# Substitutions in a minibinder against a YdhG-like domain-containing protein

A tryptophan in a loop, with its broad aromatic ring, is the most distinctive residue of the site on this target, a YdhG-like domain-containing protein. The strands and loops around it mix nonpolar, polar and charged side chains. All structures here are generated by a model, and every effect on binding is predicted from them, not measured.

Target sequence: MNNEIHNYIQKQKSPQKDICRRLRRLIFKTIPGVKEEMKWGVPVFAGGKFYIGALKKQVNLGFSVKGLAKKEAALFEGGGKLMRHIKIGTLKDIDEKRIVKLLKMVNKKSKCEKNCF

The starting binder, a helical design of 94 residues: GDEEIMEKEIKEALPKIKKLSKKLFAEVKEAFKNDSDEKPDAFFSLGESHHMLVGATAKKMEKQGVSKKTIQKMEKRLNAILKKQEKEYLKELQ

Folding the sequences together gives this model.
């Protein structure tokens, strides 16, 4: 049941709310049937491969980099060994083609399996 | 038998979980103290590390010939402990 994620997004201020909605829609479009759940206070997708985290001035779209090559992990921001992100400050920052490419790569290659999170 | 192996493996995993959780949650607290953009990443690193330890425990039991049913029972018990820790950690950060 996705009510918890809906409520999480509805509680966000603009522009984070609209960014979260757009990113959630894009994840489902890219990975039909993807599982979503709340973990660690944010929406999590594909068993922990992705998260959507609204912060004070931005939204982070999180990606599991577990098992990716260093060059592949370097496509993402942050210093994490297992999870990194890209920062999205406005709706205009949403590069759908880039994000779809990253979603597909991580979904296919990440060693984050079911309930890795 | 299978139950005896499960109880041994759970008993061995708990102090490893406690040590790992203490270390990684200190990193989460530091990210919150600094209002770092990496706050959600730090949480996921903790969660992923917990998941890996449960998986490693399951693999050890599988190699010892333990049934899938008993391995699933172990996973449920460890994940319940981890879920309780998750709730406590989130409260501490508020």

Each trial makes one or more substitutions in the template, the best binder so far, and is compared with it.

Trial 1. H51E, in helix 2, leaves predicted binding about the same. Neither the starting binder nor this acidic variant can be placed reliably on the target, so there are no contacts to interpret. The start remains the template.

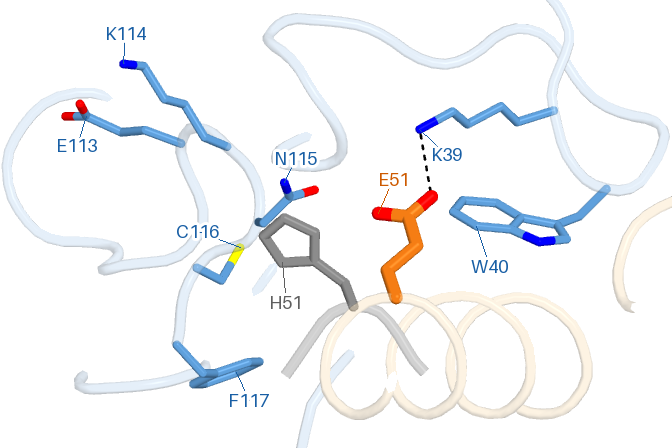
H51E is shown with target K39, W40, E113 and F117, with the old side chain gray, the new one orange and target residues blue. Throughout, dashed lines are the polar contacts of just the one model drawn; the text counts only contacts that most of the models share.

Trial 2. E48V, also in helix 2, makes no real difference to predicted binding. Exchanging a charge for a small branched hydrocarbon leaves the binder's placement uncertain, and the substitution is dropped.

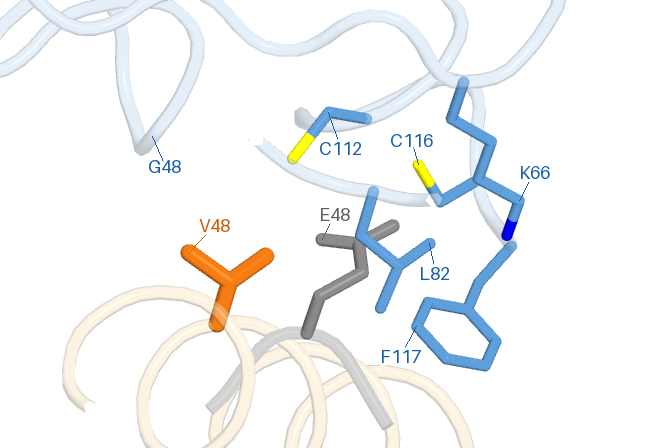
E48V is shown with target K66, L82, C116 and F117.

Trial 3. With L46F, the binder is predicted to bind much as before. A larger, aromatic side chain at this point on helix 2 still yields no dependable arrangement of the two proteins, so L46 stays.

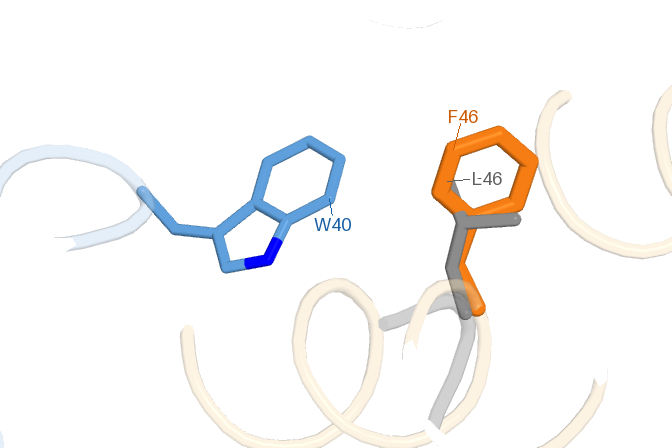
L46F is shown with target W40.

Trial 4. F44L+G55N is predicted to bind more tightly and becomes the template. The binder now takes a defined position, with L44 of helix 2 nestled among target W40, V42, V44, Y51, M83 and F117. Leucine may fit this hydrophobic pocket better than a rigid phenyl ring. N55, farther along the helix, makes no lasting contact with the target, but the two substitutions are not tested separately and share the credit.

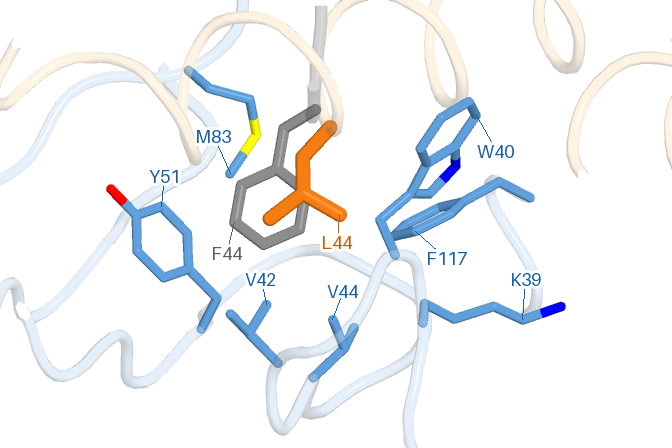
F44L is shown with target W40, V42, V44, Y51, M83 and F117.

Trial 5. E48M strengthens predicted binding and is carried forward. The glutamate hydrogen-bonds to target S64 and lies against L82 and C112, whereas methionine meets L82, M83, C116 and F117. A long, uncharged side chain probably suits this mostly nonpolar patch, enough to outweigh losing both that hydrogen bond and the salt bridge from binder D37 to target K87. The earlier valine is shorter and belongs to a binder with no settled position, so it is not an equivalent test.

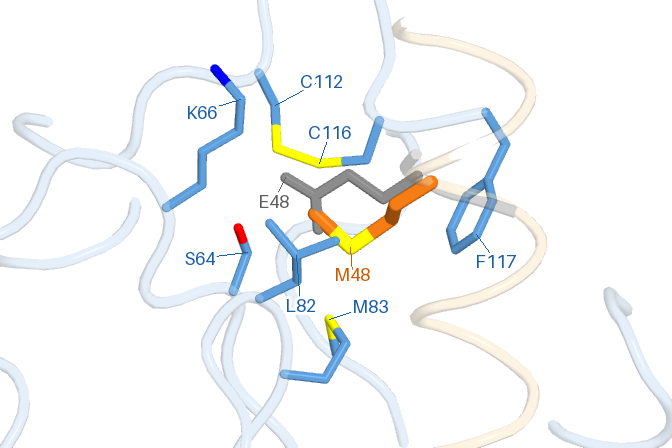
E48M is shown with target S64, L82, M83, C116 and F117.

Trial 6. L44K is predicted to bind far more weakly. Leucine sits among target W40, V44, Y51, M83 and F117, and with lysine the binder can no longer be placed reliably. The likely cause is the cost of burying a charge in a nonpolar pocket. The template keeps L44.

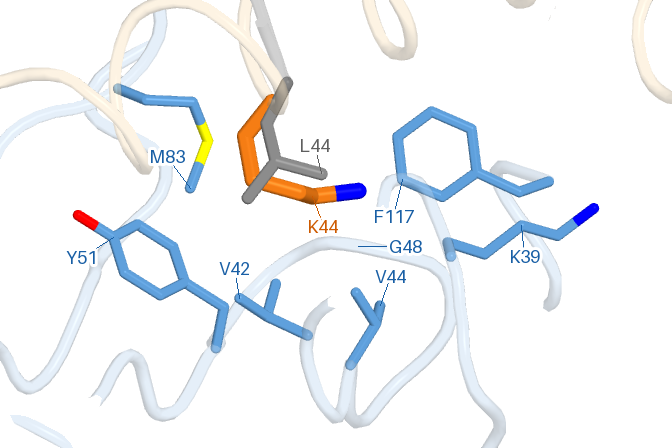
L44K is shown with target V42, V44, Y51, M83 and F117.

Trial 7. E38D, in the loop before helix 2, has little effect on predicted binding and is not kept. Glutamate rests on target G78 and hydrogen-bonds to the backbone of G79, while the shorter aspartate only grazes G78, G79 and H85. That hydrogen bond appears to contribute little, perhaps because water can replace it.

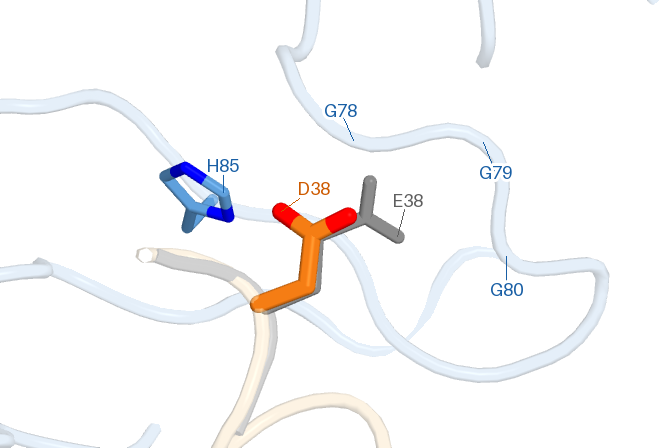
E38D is shown with target G78, G79, G80 and H85.

Trial 8. F43L gives stronger predicted binding and joins the template. On helix 2, phenylalanine touches target W40 and V42, while leucine touches only W40. The contacts alone do not explain the gain, though a smaller side chain may let the helix settle more comfortably beside the tryptophan.

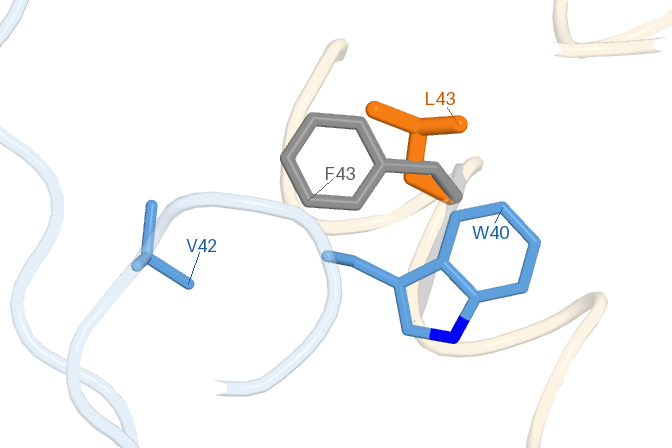
F43L is shown with target W40 and V42.

Trial 9. E27K+K39Q is predicted to bind more tightly, and both substitutions are kept. Position 27, in helix 1, has no persistent target contact with either side chain. In helix 2, Q39 brushes target L55, which the lysine does not, and binder M48 gains contact with target K66. These small changes offer no clear explanation. Altered charge distribution may matter, but neither substitution can be credited alone.

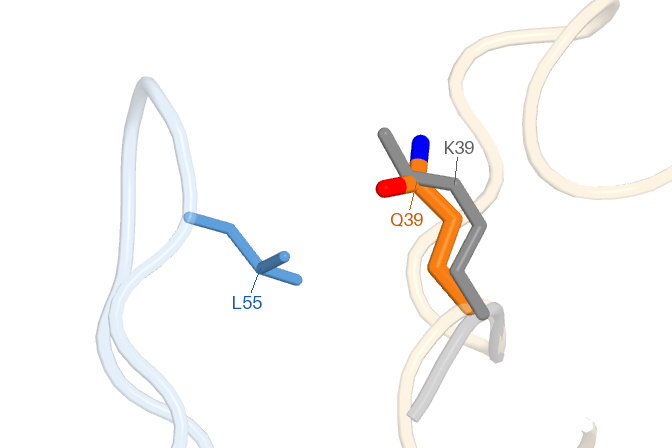
K39Q is shown with target L55.

Trial 10. For P40G+L90Y, predicted binding is far weaker, and the template stands. P40, near the start of helix 2, rests against target Y51 and L55, while glycine only skims Y51 and M83. In helix 3, L90 lies on target W40, but tyrosine meets M38 and G41 instead. The whole binder shifts: its F25 reaches target W40, its F32 reaches V42 and Y51, and its loop loses contacts with target K56, Q58 and N60. Glycine may loosen the helix, or tyrosine may be too bulky beside the tryptophan, and the pair cannot distinguish these causes.

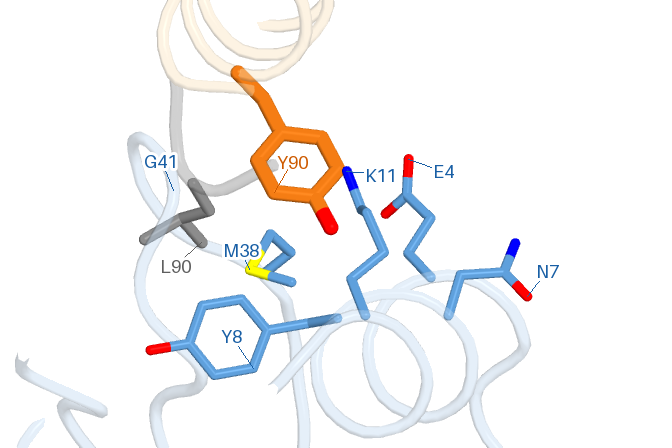
L90Y is shown with target Y8, K11, M38 and G41, with the old binder overlaid on the new pose.

Trial 11. P40Y+L44I leaves predicted binding roughly level and is not adopted. Y40 keeps the proline's contacts with target Y51 and L55 and adds V42 and G53. I44 stays in the pocket but loses target K39, V42 and V44. Among other changes, binder D37 regains its salt bridge to target K87, while binder D35 loses its own to K56. Gains and losses may cancel, or both substitutions may simply be tolerated.

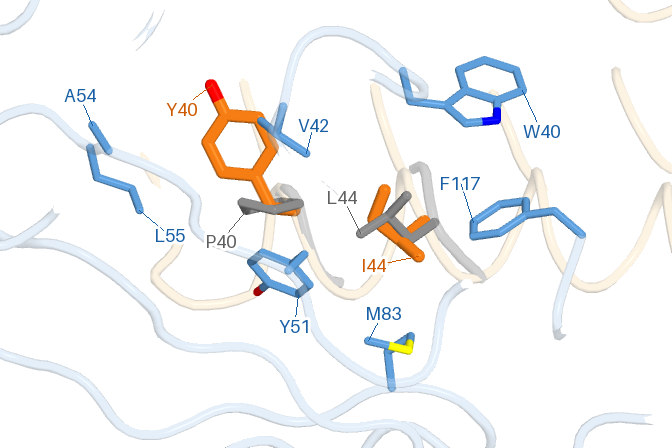
P40Y+L44I is shown with target W40, V42, Y51, L55, M83 and F117.

Trial 12. S45W+G47L, both in helix 2, is predicted to bind much more weakly and is discarded. Serine touches target L82, and tryptophan spreads over G80 and K81 as well. Leucine presses on target W40 and F117, which glycine scarcely reaches. Meanwhile, binder L44, M48 and M52 lose contact with target K39, K66 and L82, respectively. Added bulk at one or both positions plausibly props the helix away from its best fit.

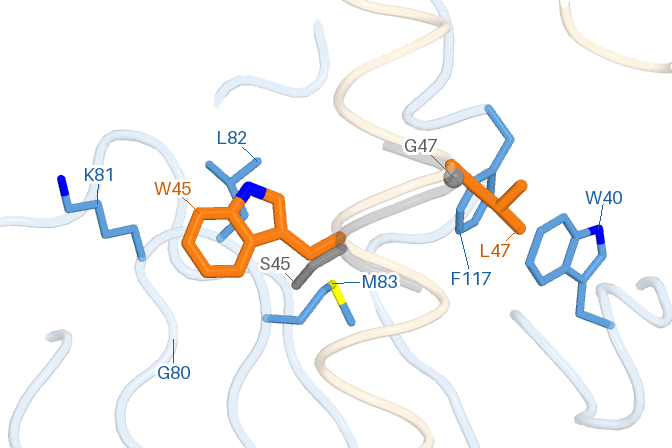
S45W+G47L is shown with target W40, G80, K81, L82 and F117.

Trial 13. With H50Q, predicted binding is stronger, and this variant becomes the template. The histidine, in helix 2, has no consistent target contact, and glutamine makes only glancing contact with W40. So light a touch hardly explains the result. Removing histidine may instead benefit the binder's own helix, since glutamine generally favors helices more.

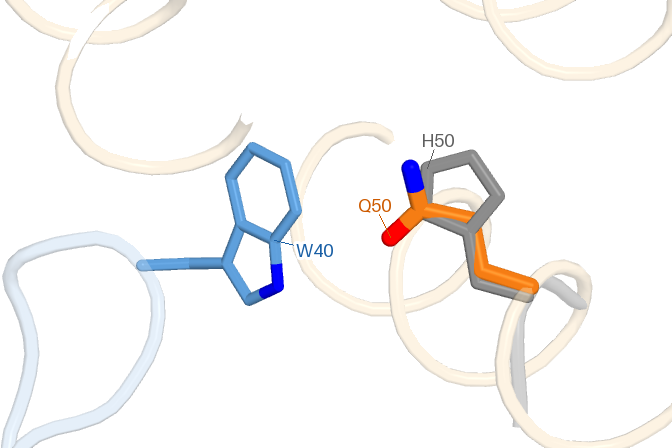
H50Q is shown with target W40.

Trial 14. L44M is predicted to bind about as tightly as the template, which keeps leucine. Methionine retains target W40, V42, Y51, M83 and F117 while giving up K39 and V44. The pocket seems to accept various nonaromatic, hydrophobic side chains of about this size.

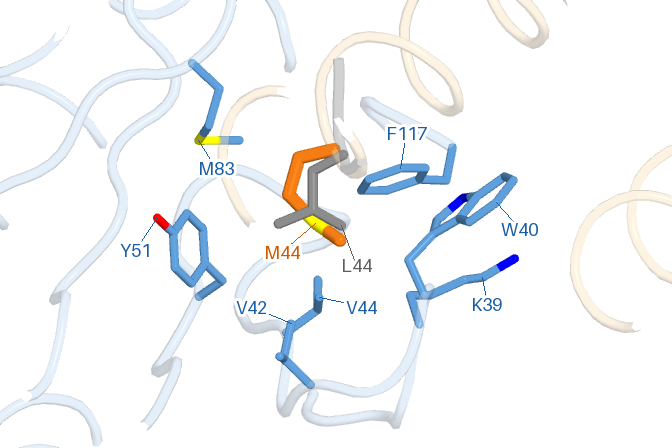
L44M is shown with target W40, V42, V44, Y51, M83 and F117.

Trial 15. M48Y+S49R brings no appreciable change in predicted binding and is set aside. Tyrosine covers much the same patch as methionine, trading target M83 for C112 and adding a hydrogen bond to the K111 backbone. Next to it on helix 2, arginine lies more fully against target L82 than serine does. Binder Q39 and L90 gain contacts while L44 and S45 lose some, so the larger side chains may just redistribute the packing.

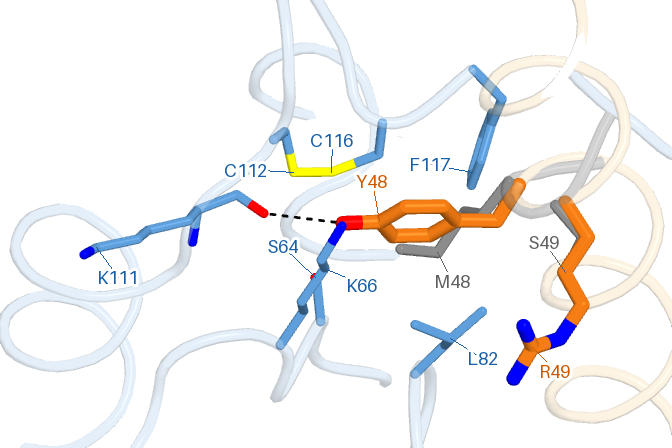
M48Y+S49R is shown with target K66, L82, K111, C112, C116 and F117.

Trial 16. After P40A, predicted binding is essentially unchanged, and proline stays. Alanine keeps target Y51 but not L55. Binder D35 loses its salt bridge, and binder L44 loses target K39 and V44. The proline ring therefore seems dispensable, although this does not establish that the more flexible glycine is harmless.

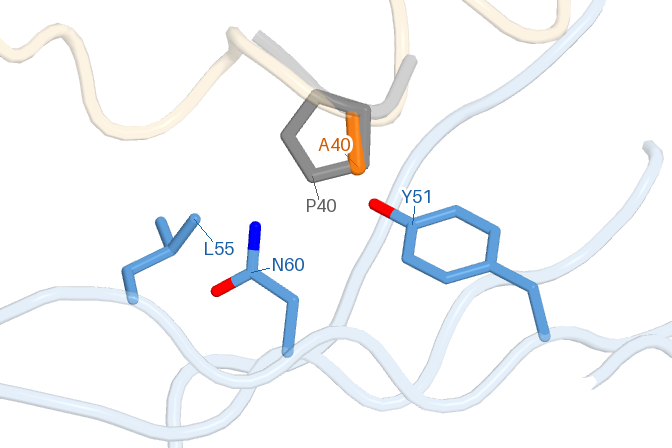
P40A is shown with target Y51, L55 and N60.

Trial 17. Q50L is predicted to bind about equally well and is not carried forward. The faint contact with target W40 disappears, while binder L90 gains target G41 and binder L44 loses target K39. Leucine also favors helices, which fits the idea that the earlier gain comes from replacing histidine and needs no specific glutamine contact.

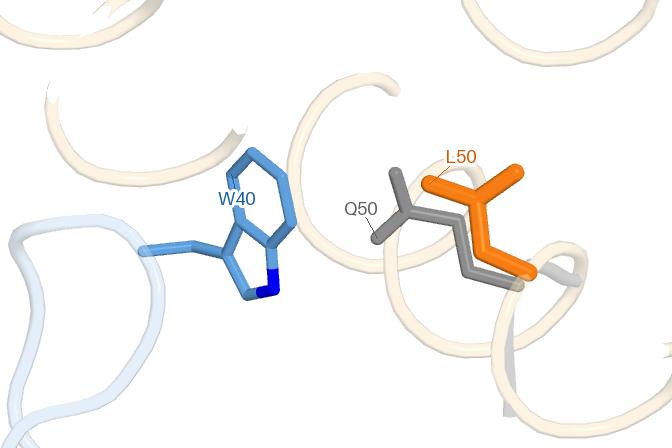
Q50L is shown with target W40.

Trial 18. K59G, late in helix 2, leaves predicted binding much the same. It removes a salt bridge to target E113 and puts no contact in its place. Such charge pairs often yield little when water competes for them, which may apply here. The template retains K59.

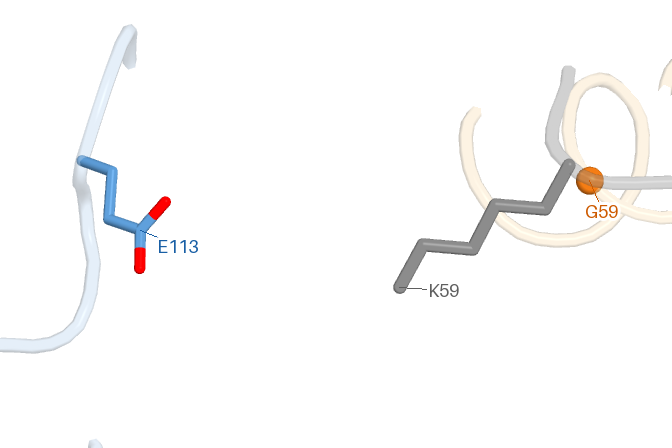
K59G is shown with target E113.

Trial 19. D35G is about neutral for predicted binding, and the template is unchanged. This loop aspartate lies against target K56 and forms a salt bridge with it, and glycine does neither. This charge pair also appears to carry little of the interface.

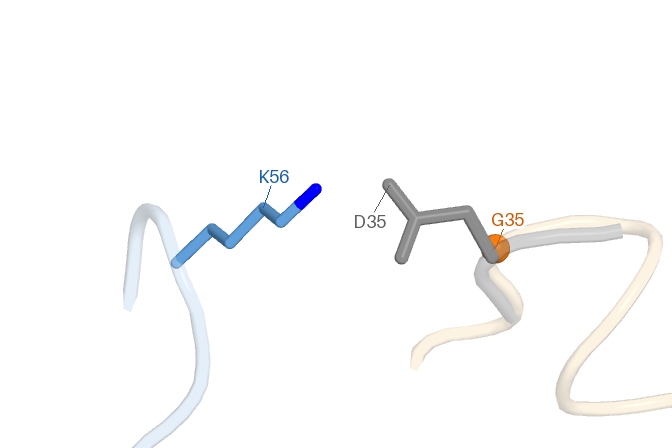
D35G is shown with target K56.

The best design overall is that of trial 13, carrying E27K+K39Q+F43L+F44L+E48M+H50Q+G55N. It is predicted to bind far more tightly than the start, and its interface is modelled with confidence.

Final sequence: GDEEIMEKEIKEALPKIKKLSKKLFAKVKEAFKNDSDEQPDALLSLGMSQHMLVNATAKKMEKQGVSKKTIQKMEKRLNAILKKQEKEYLKELQ

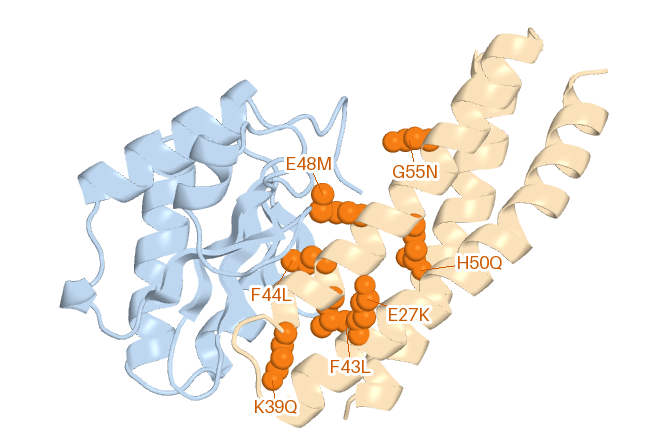
The whole final complex is shown with the target pale blue, the binder pale orange and side chains that differ from the start as orange spheres.

The predictions favor a binder that lays a helix of well-fitted nonpolar side chains across this site. Binder position 44 fills the pocket lined by target W40, V42, V44, Y51, M83 and F117. Leucine suits it, methionine does about as well, and isoleucine is tolerated alongside P40Y. Position 48 favors a long, uncharged side chain against target L82, M83, C116 and F117, and position 43 prefers leucine to phenylalanine beside target W40. Binder L46, E86, Y89 and L90 also surround that tryptophan, and binder D41 hydrogen-bonds to target Y51 and H85, though their separate contributions to this interface are untested. At position 50, glutamine or leucine is favored over histidine.

The salt bridges from binder D35 and K59 and the hydrogen bond from E38 can each be lost at little predicted cost. The clearest thing to avoid is a charged side chain such as lysine at position 44. The predictions also disfavor enlarging positions 45 and 47 together, and combining glycine at 40 with tyrosine at 90.